Engineer: The target is a transcription initiation protein from Arthrobacter: MDEFVILLPDDEAAWERLGPAGQEAVYEQHREFARRLEEGGHVLAGGAELDPPRTAKTVRRVAGRTIVSDGPPTDAAEQLSGFYLVQTADPEGLVQACSLLAAGSPVEIRRVARHDTD

The starting design is a minibinder of 69 residues: MFEDFDKMSDEEKRRRIEEAKEKAKKMKSKEELEKFLEEVDEGPKKAKRPGDRILFTILLSNVLEALRR

Modelled complex:
Amino acid sequence: MDEFVILLPDDEAAWERLGPAGQEAVYEQHREFARRLEEGGHVLAGGAELDPPRTAKTVRRVAGRTIVSDGPPTDAAEQLSGFYLVQTADPEGLVQACSLLAAGSPVEIRRVARHDTD
Amino acid sequence: MFEDFDKMSDEEKRRRIEEAKEKAKKMKSKEELEKFLEEVDEGPKKAKRPGDRILFTILLSNVLEALRR
């Protein structure tokens, strides 16, 4: 089986605006996602919540010097709230299951690079 | 086992989820697992943070996998 990372978008302000009913709907989407993974023979191998982007540290090398700044890189296109790791023999089925997670913002799915010596 | 989940520290939450995952792996009876699944399904209703959804999703996946075996 191959392993895929599923990147969940950050939308903390939108989360707070949802209120309890909207937040419950998001939980239900994730519960249904887990059920679809099981039905499709996909293995949810891991995942984690990330702290808000404002808590990040960004490290750069500029003219041989290390520069550390708070927050994500200013040139980052998207911010993340968390991720899942999923192993599957059926990537197209995994993509279909992830539609449940993409109701508000797009969800990126990327294969973990294979190293055949592993 | 999730009654006060929203009051737990992050460390306690992670520990409780790992304990639940191990419990599910050790259960041999379909009846035990189905009862545990009901408890796991109720867990998110007591969790208020967005990140807790990921923890419970992982746990639920482990319980469903155990039921399949």
């Amino acid at each position: 089986m191959d392993e895929f990372v599923i990147l969940l978008p950050d939308d903390e302000a939108a989360w707070e605006r949802l209120g309890p009913a909207g937040q419950e709907a998001v939980y239900e989407q994730h519960r249904e996602f887990a059920r679809r993974l099981e039905e499709g023979g996909h293995v949810l191998a891991g995942g984690a919540e990330l702290d808000p982007p404002r808590t990040a540290k960004t490290v750069r090398r500029v003219a041989g010097r290390t520069i550390v700044s708070d927050g994500p890189p200013t040139d980052a296109a998207e911010q993340l709230s968390g991720f899942y790791l999923v192993q599957t023999a059926d990537p197209e089925g995994l993509v279909q299951a992830c539609s449940l997670l993409a109701a508000g913002s797009p969800v990126e799915i990327r294969r973990v690079a294979r190293h055949d010596t592993d | 086992m999730f009654e006060d989940f929203d009051k737990m520290s992050d460390e306690e939450k992670r520990r409780r989820i790992e304990e639940a995952k191990e419990k599910a792996k050790k259960m041999k009876s379909k009846e035990e697992l189905e009862k545990f699944l009901e408890e796991v399904d109720e867990g998110p209703k007591k969790a208020k943070r967005p990140g807790d959804r990921i923890l419970f999703t992982i746990l639920l996946s482990n319980v469903l996998e155990a039921l399949r075996r």

How does it sit?

Analyst: All structures and binding effects here come from computation, with nothing measured. The binder's third helix supplies most of the interface. Its I54, T57, I58 and S61 lie against the target's strands, while P50, R53, L60 and L64 meet the target's helices. Binder D41, in helix 2, and R68 form salt bridges with target R35 and E38, respectively.

Engineer: What does S61Y do in the first round?

Analyst: It is predicted to strengthen binding greatly. Serine touches only target L44, whereas tyrosine also reaches L37, E38 and V43 and hydrogen bonds to the backbone of H42. The ring probably fills space between the target's helix and strand, with its hydroxyl anchoring the tip. Y61 is carried forward.

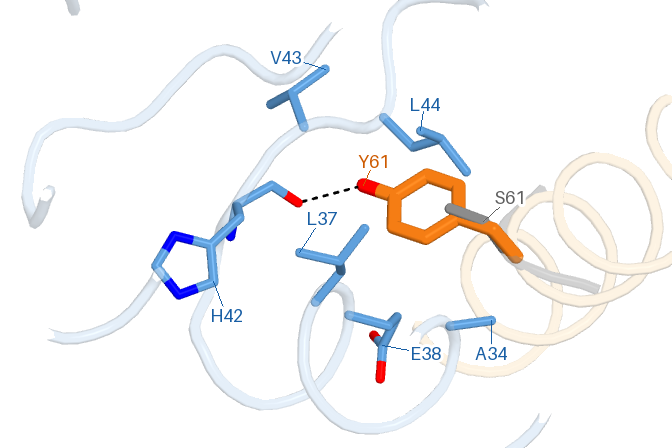
S61Y beside target L37, E38, H42, V43 and L44, with the old side chain gray, the new one orange and target residues blue. Only one of the repeated predictions is pictured each time, with dashes for its possible hydrogen bonds; the text counts only contacts that most of the models share.

Engineer: What about D52Y, in helix 3?

Analyst: Predicted affinity decreases sharply. Aspartate sits near the like charge of target E49, yet replacing it with tyrosine leaves no reliable placement for the binder. The contacts don't explain this.

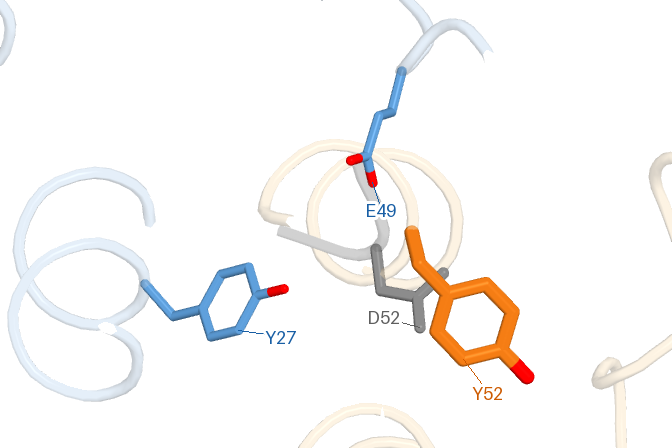
D52Y with target Y27 and E49.

Engineer: And Y61K?

Analyst: It comes out behind the best design so far in the prediction. Lysine keeps the bond to target H42 and adds a salt bridge with E38, but loses V43. A flexible chain seems to fill this space less well than a ring.

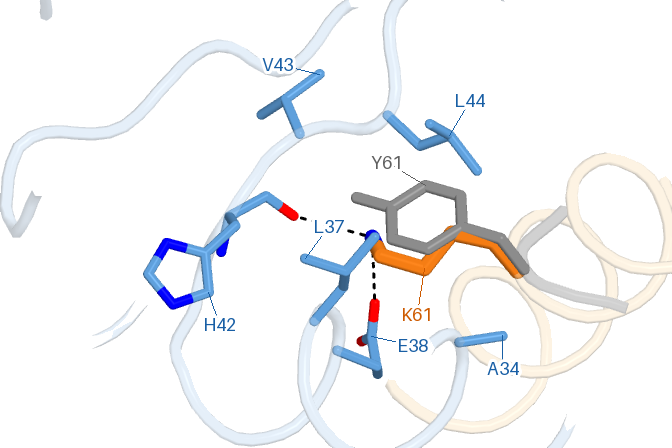
Y61K among target L37, E38, H42, V43 and L44.

Engineer: How does E65H fare, farther along that helix?

Analyst: Predicted binding is about the same. Both side chains only graze target E38, so E65 stays.

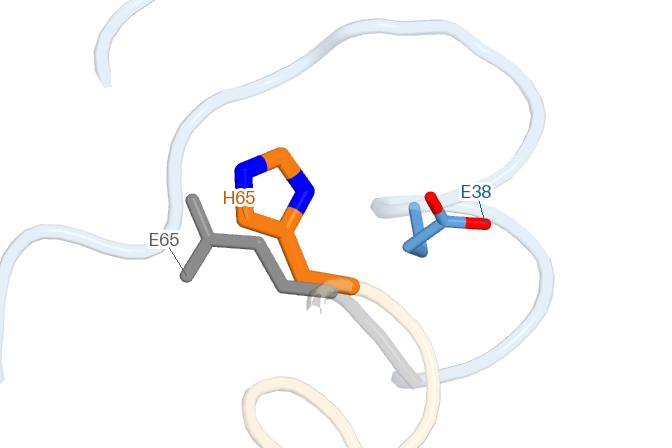
E65H beside target E38.

Engineer: What happens with the charge reversal R68D?

Analyst: It is expected to make little difference. The salt bridge with target E38 gives way to neighboring negative charges, which suggests that this pairing at the binder's end contributes little. R68 is retained.

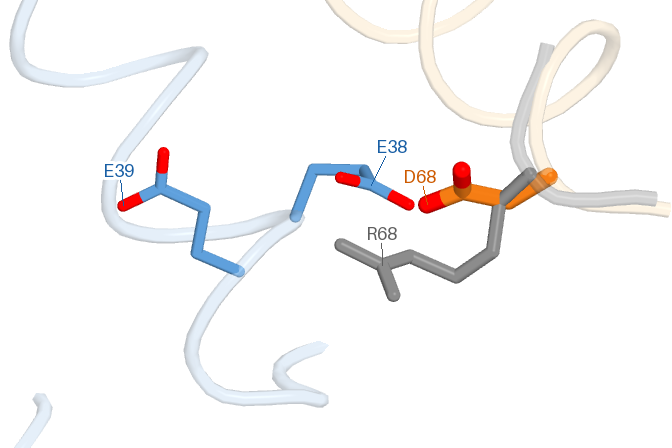
R68D with target E38 and E39.

Engineer: And K45Y, in helix 2?

Analyst: The prediction comes out roughly level. Lysine just brushes target E24, while tyrosine rests against E24, E28 and R31 and hydrogen bonds to E28. Extra contact with this charged patch brings no evident benefit, and the mutation is not kept.

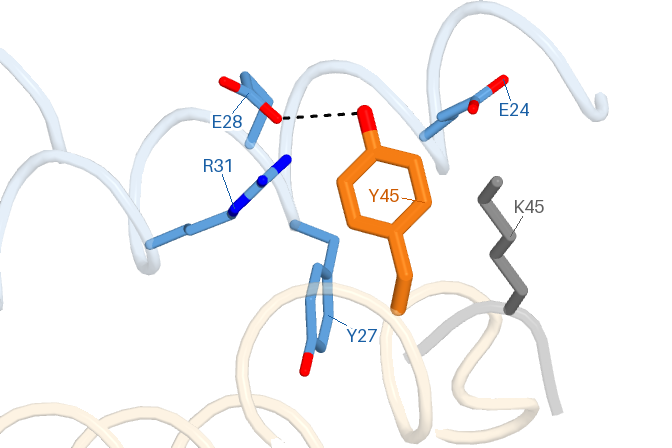
K45Y near target E24, E28 and R31.

Engineer: What does Y61V do?

Analyst: It is predicted to weaken binding. Valine touches target A34 and L44 but gives up L37, E38, V43 and the bond to H42. Being hydrophobic is apparently not enough without tyrosine's reach.

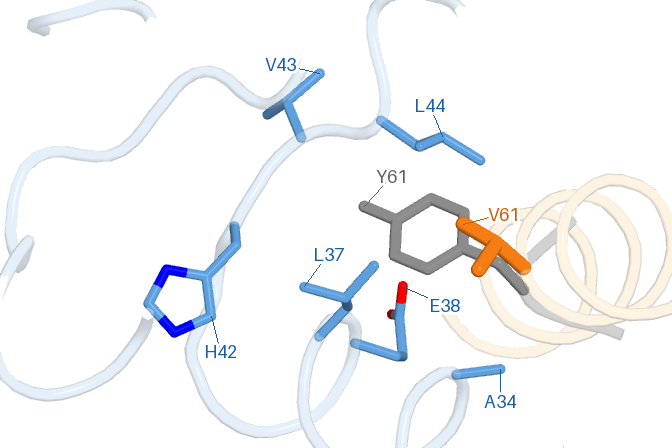
Y61V among target A34, L37, H42 and L44.

Engineer: How about I54M, in helix 3?

Analyst: That mutation is expected to hurt. Isoleucine sits on the target's strands at L8, A48, E49, G82 and Y84. Methionine trades E49 for G47 and F83. The stiffer, branched isoleucine may fit this surface more snugly.

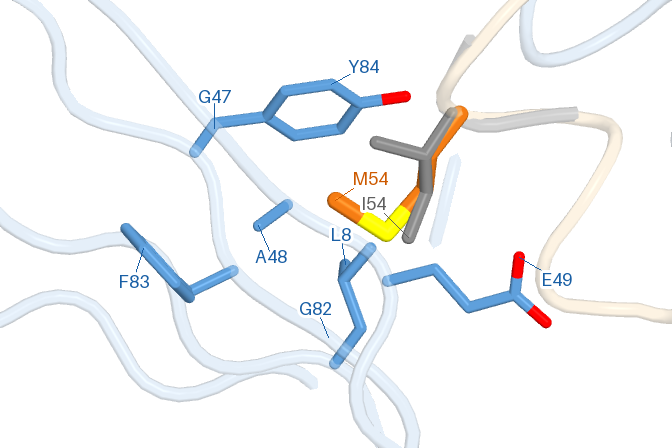
I54M against target L8, G47, A48, F83 and Y84.

Engineer: And P50L, at the start of that helix?

Analyst: Predicted affinity decreases. Proline contacts target W15, whereas leucine meets L8 and S81. Binder D41 also loses its salt bridge to target R35, and binder R49 its backbone hydrogen bond to target Y27. Leaving W15, shifting the binder, or both could be responsible.

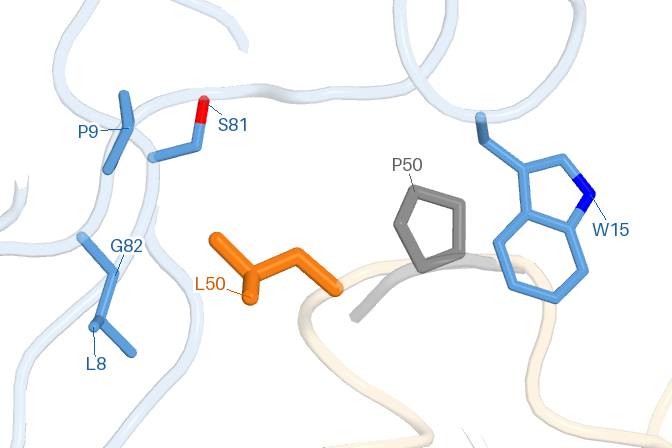
P50L with target L8, W15 and S81.

Engineer: What comes of E65D?

Analyst: Expected binding hardly changes. Glutamate scarcely reaches target E38, and aspartate puts a like charge near it at no apparent cost. The position seems tolerant, and E65 remains.

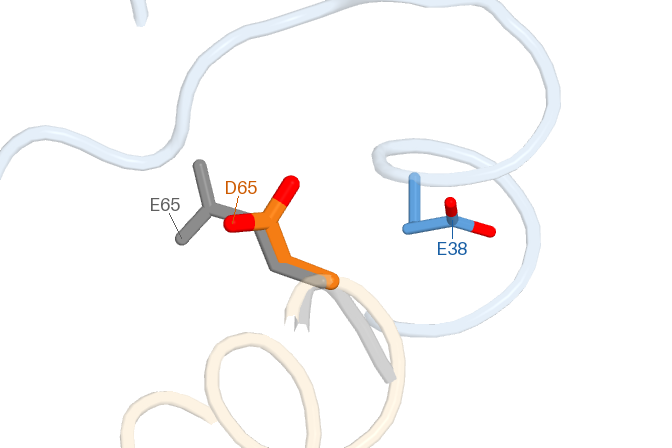
E65D next to target E38.

Engineer: What about I54N?

Analyst: It falls far behind in the prediction, with no dependable bound arrangement. A polar amide is probably a poor substitute where isoleucine covers target L8, A48 and Y84, since burying it costs hydrogen bonds to water.

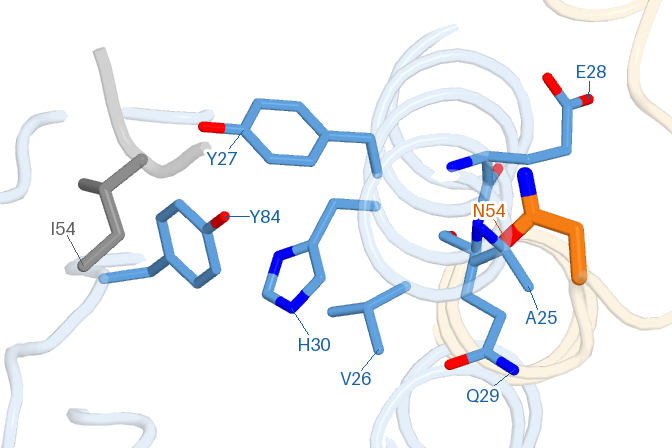
I54N laid onto the earlier design's pose, with target Y27, H30 and Y84.

Engineer: And I54G?

Analyst: This is predicted to weaken binding severely, and the binder's placement is again uncertain. Glycine has no side chain to cover the target's strands, and it may also loosen the binder's helix.

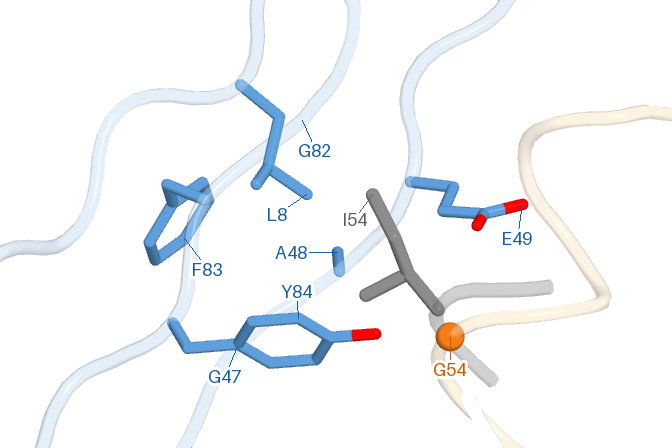
I54G with target L8, A48, G82 and Y84.

Engineer: How does D52W compare?

Analyst: It is expected to hurt badly. As with tyrosine, the like charge near target E49 is gone, but no convincing complex emerges. Bulky rings may not fit, or aspartate may support the start of the helix; the contacts don't settle it.

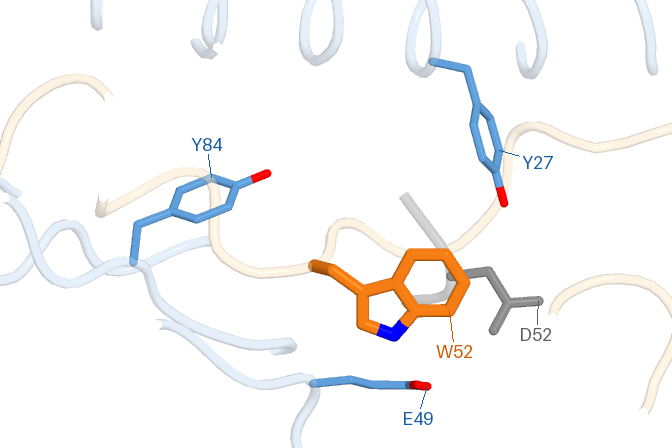
D52W laid onto the earlier design's pose, with target Y27, E49 and Y84.

Engineer: What does P44M do in helix 2?

Analyst: Predicted affinity increases. In the best design so far, proline touches only target Y27, while methionine extends along Y27, H30 and R31. Its length probably suits that helical face, and removing proline may also steady the binder's helix. M44 is carried forward with Y61.

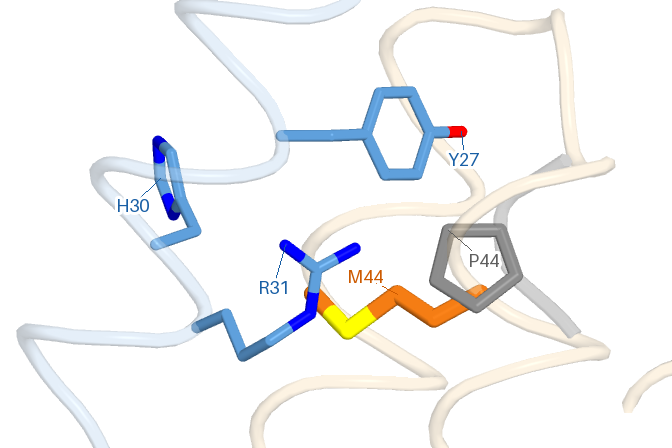
P44M alongside target Y27, H30 and R31.

Engineer: With M44 present, what does I54M do?

Analyst: It comes out behind in the prediction. Methionine gains target G47 and F83 but loses G82, and binder M44, A47 and R49 all lose contacts with target Y27. The mutation may nudge the binder away from that ring.

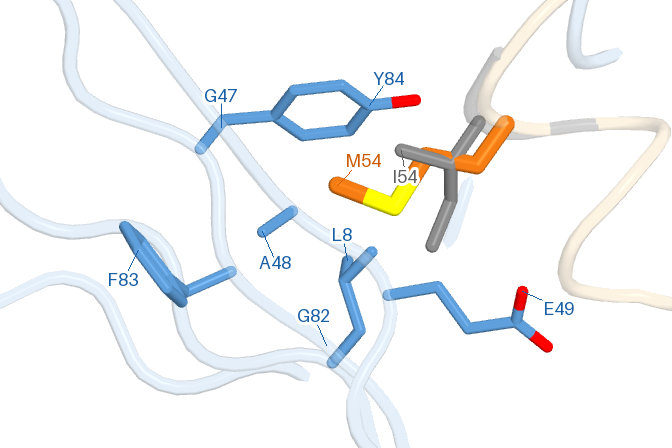
I54M near target G47, G82, F83 and Y84.

Engineer: And P50F?

Analyst: This round's mutation is expected to help. Phenylalanine keeps proline's contact with target W15 and adds D11 and E12. Since leucine loses W15, the benefit plausibly comes from a broad ring that stays against the tryptophan while covering more surface. F50 joins M44 and Y61.

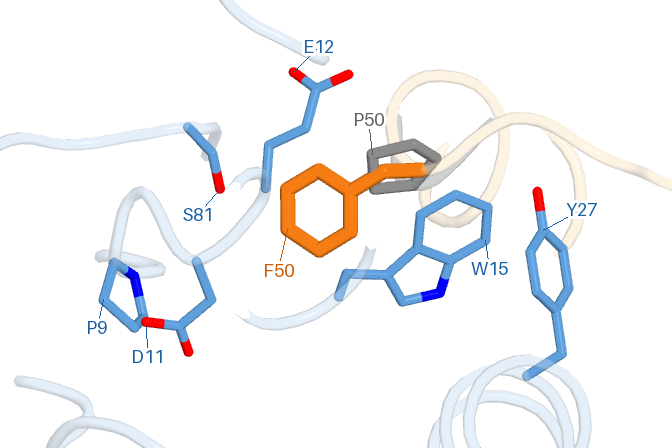
P50F beside target D11, E12 and W15.

Engineer: What about T57I, midway along helix 3?

Analyst: Predicted affinity decreases steeply. Threonine touches target A34 and Y84 and hydrogen bonds to Y84. Isoleucine contacts H30, F33 and Y84 but cannot make that bond. The binder also loses its salt bridge to target R35 and loop contacts with target Y27. The small hydroxyl group likely helps seat the helix.

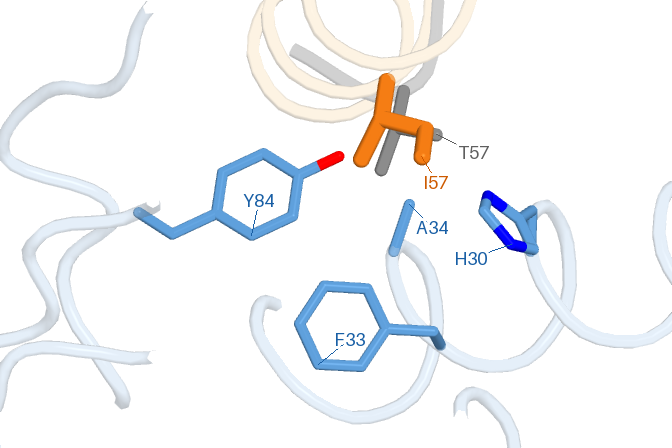
T57I among target H30, F33, A34 and Y84.

Engineer: And I54M, now that F50 is present?

Analyst: Again it is predicted to weaken binding. Methionine loses target G82 and gains no partner. Binder D41 moves from target R35 to Y27 and R31, while the binder's loop loses contacts with Y27. Isoleucine appears to fit better in each background and stays.

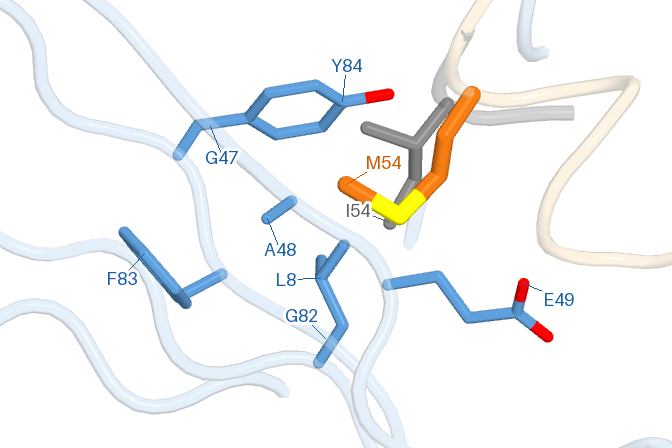
I54M with target L8, A48, E49, G82 and Y84.

Engineer: Which design is best overall?

Analyst: The one combining S61Y, P44M and P50F, which comes out far ahead of the start in the prediction and has a confidently modelled interface: MFEDFDKMSDEEKRRRIEEAKEKAKKMKSKEELEKFLEEVDEGMKKAKRFGDRILFTILLYNVLEALRR

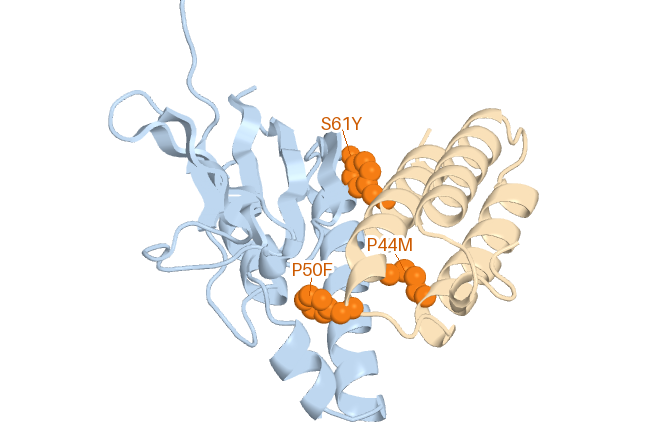
The whole final complex, with the target pale blue, the binder pale orange and the side chains from P44M, P50F and S61Y as orange spheres.

Engineer: So what does this target want from a binder?

Analyst: The predictions favor a helix with a closely fitted center: branched, hydrophobic I54 on the target's strands, and T57 offering a hydroxyl to target Y84. Around that center they favor larger side chains. Binder Y61 spans target L37 and L44 and bonds to the backbone at H42, binder F50 sets a ring against target W15, and binder M44 lies along target Y27 and R31.

They disfavor methionine, asparagine or glycine at binder position 54, isoleucine at 57, lysine or valine at 61, leucine at 50 and large aromatics in place of D52. The mutations tried at 45, 65 and 68 barely alter predicted binding, so an added contact or a matched charge is not enough reason to prefer a design.